The target is a surface antigen domain-containing protein from Acidocella aminolytica, or possibly one domain of it. Its site spans a helix, neighbouring strands and several loops, and the binder is a 65-residue minibinder.

Target: MSGIPTGVMTSGDWSAFQAAAQKLLGEMPSTLGQHQDWKGPSGASGTLTIERIYEKDDMPCRTLGSVFNTKTNPGTYQYKLNMCRDSKGEWKILS

Starting binder: GPPIFTHMDRPVEYIFRPPRPGRPAELILRVGDQEARVPLPTPGKTQDLAPAPARLRRLIEEAEQ

In silico complex, binder last:
Amino acid sequence: MSGIPTGVMTSGDWSAFQAAAQKLLGEMPSTLGQHQDWKGPSGASGTLTIERIYEKDDMPCRTLGSVFNTKTNPGTYQYKLNMCRDSKGEWKILS
Amino acid sequence: GPPIFTHMDRPVEYIFRPPRPGRPAELILRVGDQEARVPLPTPGKTQDLAPAPARLRRLIEEAEQ
Repeated sequence: MSGIPTGVMTSGDWSAFQAAAQKLLGEMPSTLGQHQDWKGPSGASGTLTIERIYEKDDMPCRTLGSVFNTKTNPGTYQYKLNMCRDSKGEWKILS
Repeated sequence: GPPIFTHMDRPVEYIFRPPRPGRPAELILRVGDQEARVPLPTPGKTQDLAPAPARLRRLIEEAEQ
């Protein structure tokens, strides 16, 4: 069961999303409401926003709000996720 | 190196699955052979993804035992 179908979001769109997140999380100092737009080659687009700045287990953490559109589905999808930066400087999804 | 997000020191793939009859849109987080699916509610409501990384951690730990 490898290879989940991508639907209206391709690997290139994914790369654009990830690059936006890395750029946003790499800007220092972080501020609430700081955002980064992205646009993928298949027409998907979105905005990532820092909605919360906090610490957990001695790691700097952020809540990212994500809004995105796809080319073929009207409307905007929204989700949030929490990420923390580890001691090597890599941002990890908080579980 | 390429921009990646990681979970448990492994790359995370995000996959959007559009809505289908009887199925809401989903966001899927995949690490290796394990995945967690999160329904995305009607546009305009924010979905908290926090349960998906926790489920992925459990699935990965069980597979590696």

All structures and binding outcomes here are computed, not measured in the lab. Each mutant adds swaps to the baseline, the best binder so far.

## Mutant 1

Does the Gln47Val, Pro53Leu mutant bind more tightly or more loosely than the starting baseline? Far more tightly, by prediction, and both swaps carry forward.

Binder loop position 47 keeps its backbone hydrogen bonds to target Gln78 and Lys80 but stops packing on Tyr79. Helix position 53 still meets target Ile93 and Ser95, though no longer Leu94. Valine suits an extended backbone and leucine a helix, which may help, but neither swap can be credited alone.

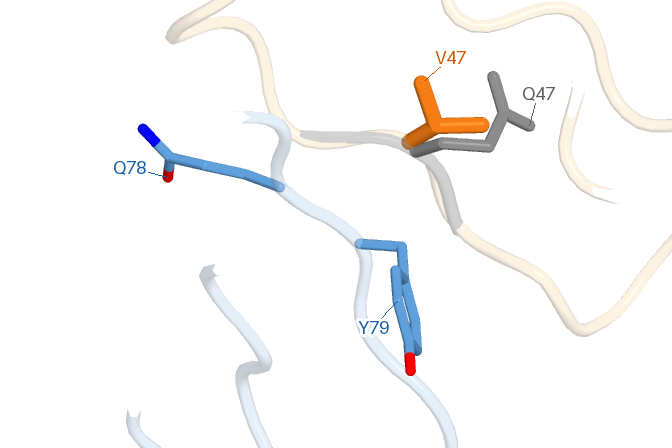
Gln47Val beside target Gln78 and Tyr79, with the old side chain gray, the new one orange and target residues blue. Each close-up shows one of several predicted models, with close polar atoms joined by dashes; the text counts only contacts that most of the models share.

## Mutant 2

True or false: His7Phe strengthens binding. True, predicted binding improves, and Phe7 joins the baseline.

In this binder loop, histidine rests only against target Ser95, while phenylalanine also reaches Ile93. A nonpolar ring probably makes a better cover for that hydrophobic side chain.

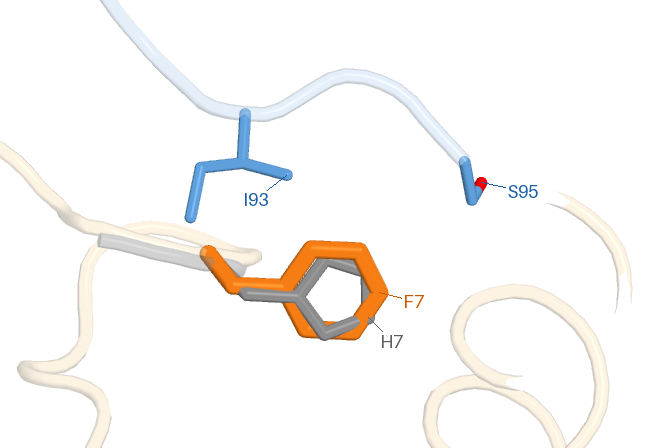
His7Phe with target Ile93 and Ser95.

## Mutant 3

Would skipping the Pro3Leu, Leu49Phe mutant mean missing a better binder? No, predicted binding declines sharply, so the baseline stays.

Either residue at binder loop position 3 only grazes target Gln18. In the binder's helix, Phe49 keeps leucine's packing on target Tyr79 and Leu81 but loses the backbone hydrogen bond to Lys80. Suspicion falls on the bulkier ring, though this pair cannot settle the matter.

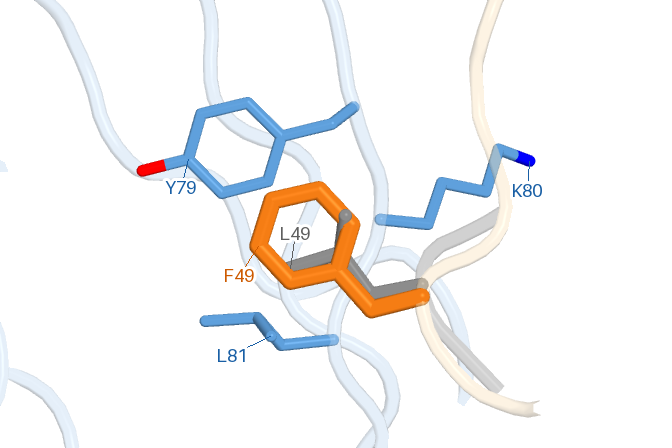
Leu49Phe with target Tyr79, Lys80 and Leu81.

## Mutant 4

Does Phe16Ile gain or lose affinity? It loses a great deal in the model and is discarded.

From the binder's first strand, Phe16 spreads across target Met9, Phe68, Thr70 and Tyr77. Isoleucine retains only Phe68, and binder Leu27 and Leu40 lose packing too. This broad patch seems to need a ring's reach as well as hydrophobicity.

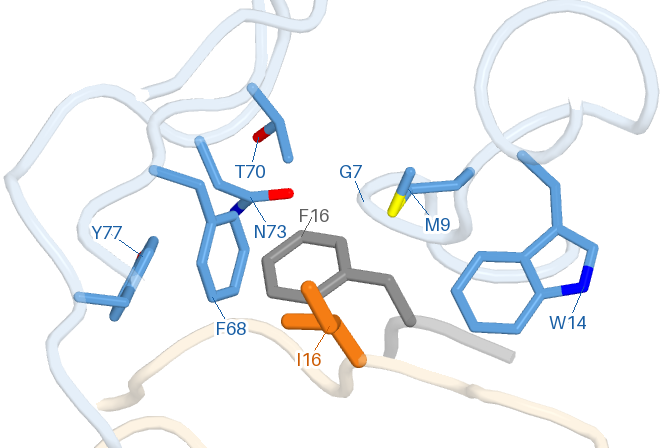
Phe16Ile among target Met9, Phe68, Thr70 and Tyr77.

## Mutant 5

Does Ala54His affect binding? It doesn't appear to in the prediction, and alanine stays.

Both side chains merely brush target Ser95 from the binder's helix, so histidine apparently finds little to engage.

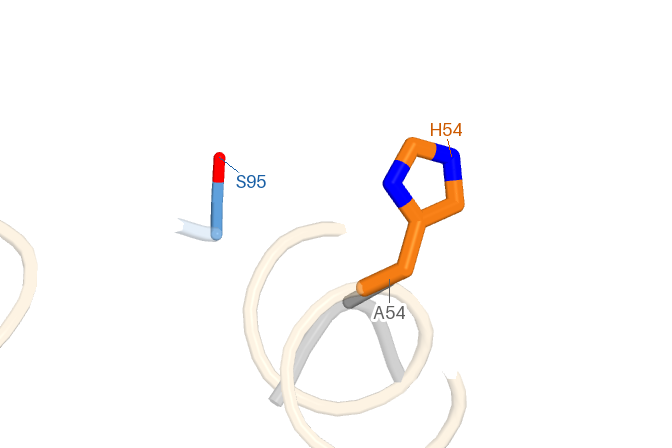
Ala54His near target Ser95.

## Mutant 6

Does the Leu40Phe, Lys45Pro mutant bind more tightly or more loosely? More loosely, the model predicts, so neither swap is kept.

Both lie in a binder loop. Phe40 adds target Gln78 and Tyr79 to leucine's partners, Phe68 and Tyr77, while position 45 stays marginal to Gln78. However, binder Ala25 loses target Tyr77, and binder Leu27 loses Trp14 and Tyr79. The ring may crowd its neighbours, or proline may constrain the loop.

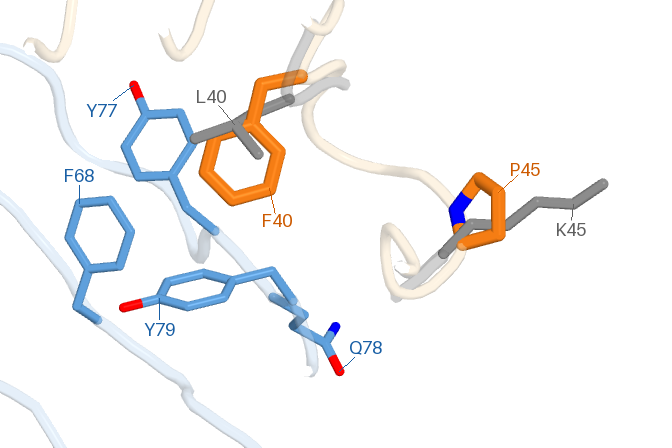
Leu40Phe and Lys45Pro with target Phe68, Tyr77, Gln78 and Tyr79.

## Mutant 7

True or false: Leu40Pro with Leu49Val strengthens binding. False, computed binding is much weaker, and the baseline holds.

Binder Pro40 gives up leucine's packing on target Phe68 and Tyr77 and finds no lasting partner. Val49 preserves the contacts with target Tyr79, Lys80 and Leu81. Uncovering the aromatic patch is a plausible cost, but both swaps could contribute.

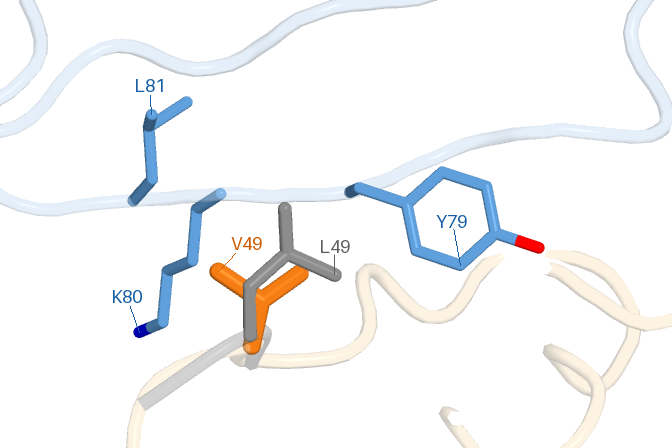
Leu49Val with target Tyr79, Lys80 and Leu81.

## Mutant 8

Would skipping Leu49Phe on its own mean missing a better binder? No, predicted binding falls steeply, and leucine stays.

This swap is therefore enough to produce a loss like mutant 3's. Here the backbone bond to target Lys80 survives, as does packing on Tyr79 and Leu81, so breaking that bond is not the whole explanation. Binder Gly44 loses a backbone bond to target Gln78, suggesting that the ring disturbs the adjoining loop.

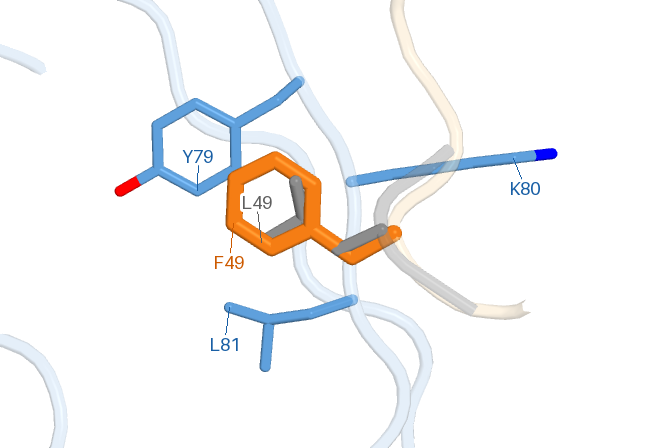
Leu49Phe beside target Tyr79, Lys80 and Leu81.

## Mutant 9

Does Asp48Glu gain or lose affinity? It loses predicted affinity and is set aside.

Asp48, just before the binder's helix, lies against target Lys80, whereas glutamate hardly reaches it. The charge is the same, so the shorter side chain probably fits better.

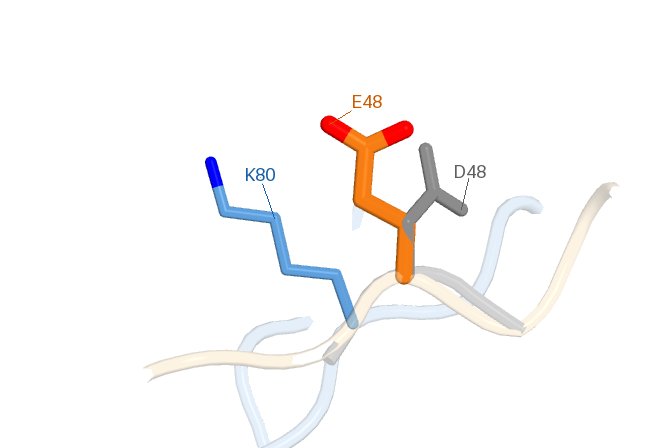
Asp48Glu with target Lys80.

## Mutant 10

Does Phe16Tyr with Leu49Tyr affect binding? It seems to: modelled binding weakens greatly, and both are left behind.

No reliable arrangement of the complex emerges, so the new contacts are unknown. Each swap brings a hydroxyl to a largely nonpolar contact, and Tyr49 also repeats the bulk of Phe49. The effect of Tyr16 alone remains open.

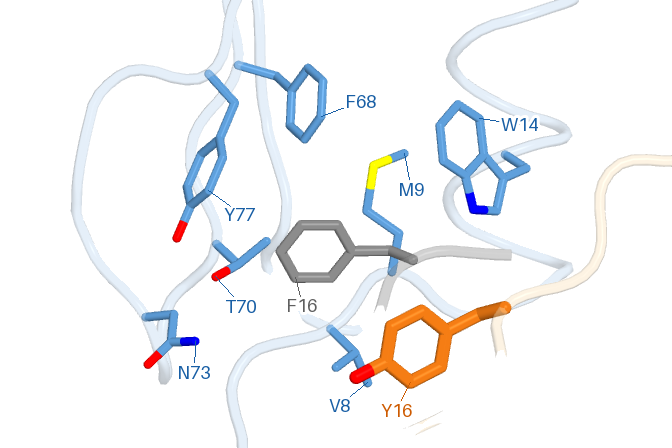
Phe16Tyr with target Met9, Phe68, Thr70 and Tyr77.

## Mutant 11

Does Leu49Val alone bind more tightly or more loosely? More loosely, by prediction, so the baseline is unchanged.

Valine keeps leucine's packing on target Tyr79 and Leu81 and its backbone bond to Lys80, so the contacts don't explain the loss. With both larger and smaller replacements faring worse, leucine's shape seems to matter. Mutant 7's steeper drop suggests that Pro40 adds a penalty.

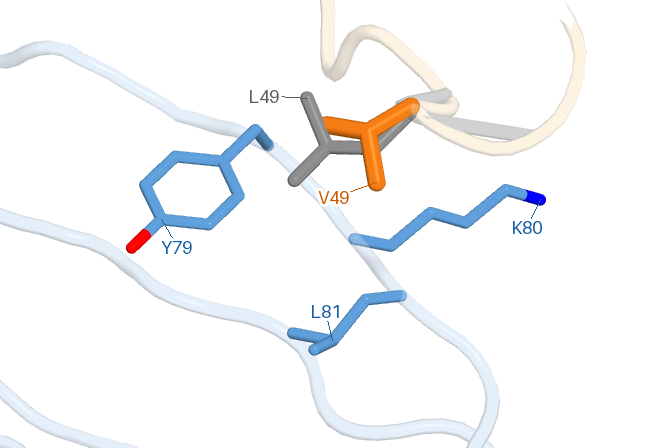
Leu49Val beside target Tyr79, Lys80 and Leu81.

## Mutant 12

True or false: Leu27Tyr strengthens binding. False, predicted binding weakens drastically, and the swap is rejected.

Leu27, on the binder's second strand, packs against target Trp14 and Tyr79, but tyrosine only skims Val8. The whole binder shifts, and its Phe16 leaves target Met9 and Phe68. Tyrosine is probably too large or too polar for this spot.

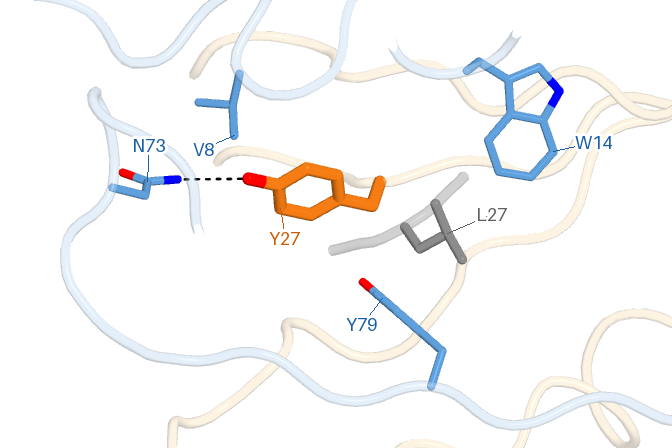
Leu27Tyr with target Val8, Trp14 and Tyr79.

## Mutant 13

Would skipping Ala25Val mean missing a better binder? No, computed binding declines, and alanine remains.

Both residues touch target Tyr77 from a binder loop. With valine, however, binder Phe16 loses target Thr70 and Tyr77 while picking up Tyr79. The extra bulk may push that ring out of place.

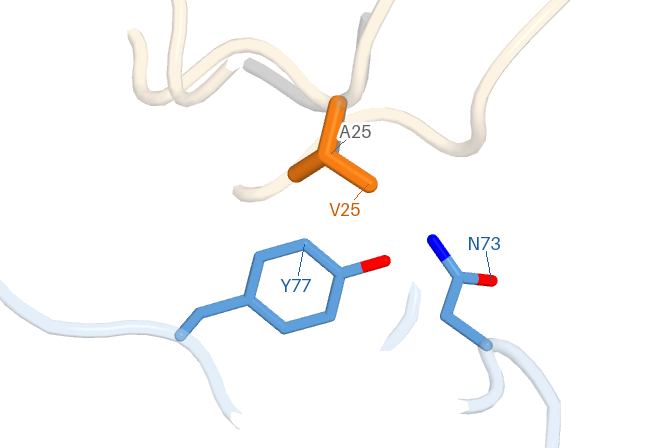
Ala25Val near target Asn73 and Tyr77.

## Mutant 14

Does Tyr14Phe gain or lose affinity? It gains predicted affinity and enters the baseline.

On the binder's first strand, tyrosine packs on target Trp14 and shares a hydrogen bond with it involving the backbone. Phenylalanine gives up that bond but nestles among target Trp14, Tyr79 and Ile93. Without the hydroxyl, the ring probably settles better into these hydrophobic surroundings.

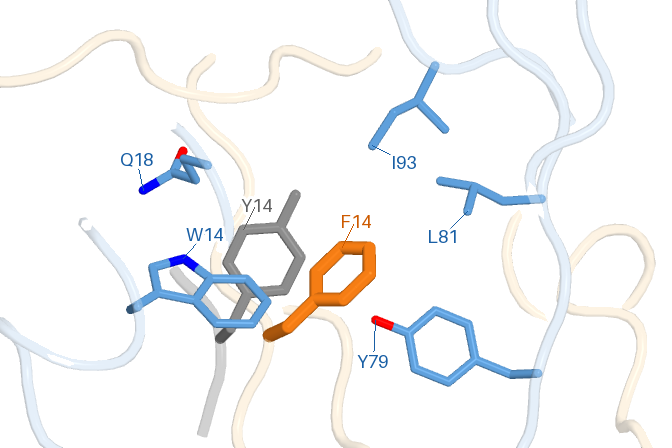
Tyr14Phe among target Trp14, Tyr79 and Ile93.

## Mutant 15

Does Ile4Lys with Gly44Asp affect binding? Not noticeably in the model, so neither is adopted.

Both are peripheral binder loop positions. Lys4 grazes target Gln18, as isoleucine does, and also Gln22, while Asp44 loses glycine's faint touch on Gln78. Neither new charge finds a salt-bridge partner on the target.

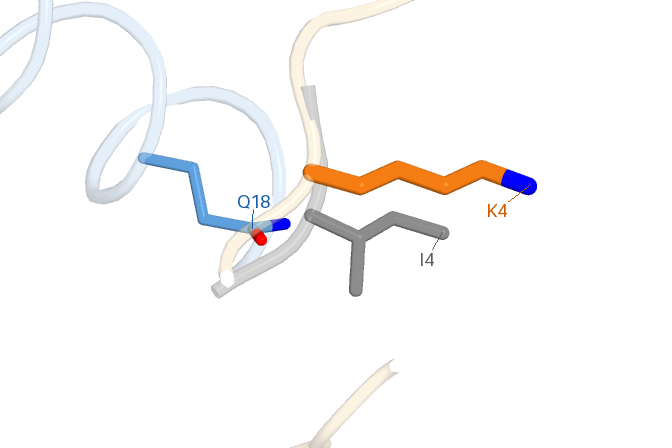
Ile4Lys near target Gln18.

## Mutant 16

Does Arg57Gln bind more tightly or more loosely? Neither, predicted binding is about the same, and arginine stays.

From the binder's helix, glutamine hydrogen-bonds to target Ser95, which the baseline's arginine scarcely contacts. A bond at this edge may gain little over bonding to water.

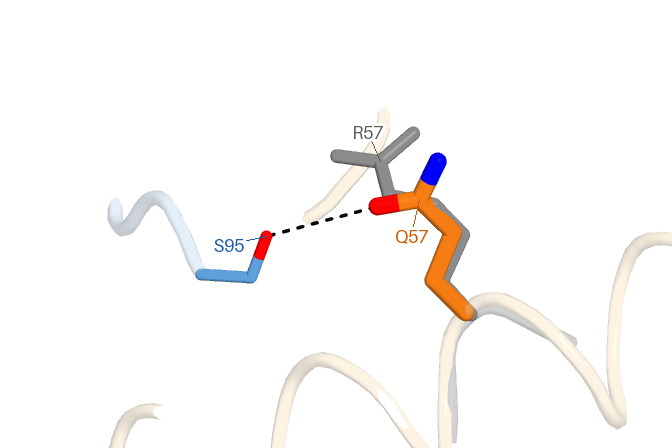
Arg57Gln with target Ser95.

## What the target wants

The best design is mutant 14, carrying His7Phe, Tyr14Phe, Gln47Val and Pro53Leu. It is predicted to bind far better than the start, with a confidently modelled interface.

Final binder: GPPIFTFMDRPVEFIFRPPRPGRPAELILRVGDQEARVPLPTPGKTVDLAPALARLRRLIEEAEQ

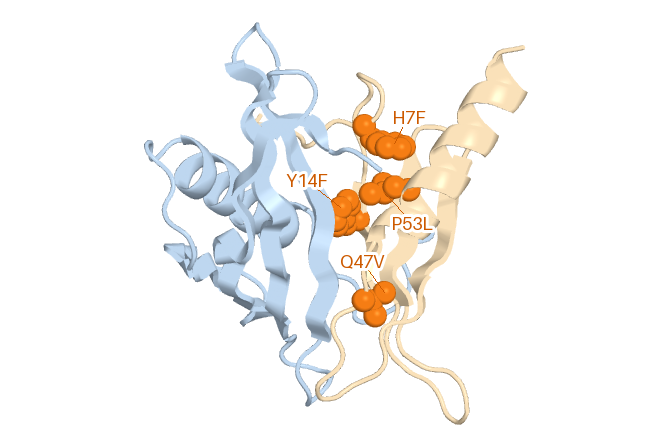
The final complex, with the target pale blue, the binder pale orange and side chains that differ from the start as orange spheres.

The predictions favor closely fitted nonpolar side chains. Binder Phe7 and Phe14 cover target Ile93, with Phe14 also meeting Trp14 and Tyr79. Binder Phe16 and Leu40 cover target Phe68 and Tyr77, while binder Leu27 and Leu49 pack on Tyr79. Val47 and Leu53 are favored as a pair.

Polar contacts complete the modelled interface. The binder's backbone at positions 47 and 49 pairs with the target strand at Gln78 and Lys80, where a short Asp48 is preferred. Binder Thr6 bonds to the backbone of target Ile93, and binder Asp9 forms a salt bridge with Lys92, though neither was varied.

The predictions disfavor extra bulk at binder positions 25, 27 and 49, valine at 49, and losing the ring at 16. Replacing Leu40 also looks risky, although it was never tested alone. The swaps tried at peripheral positions 4, 44, 54 and 57 offer little.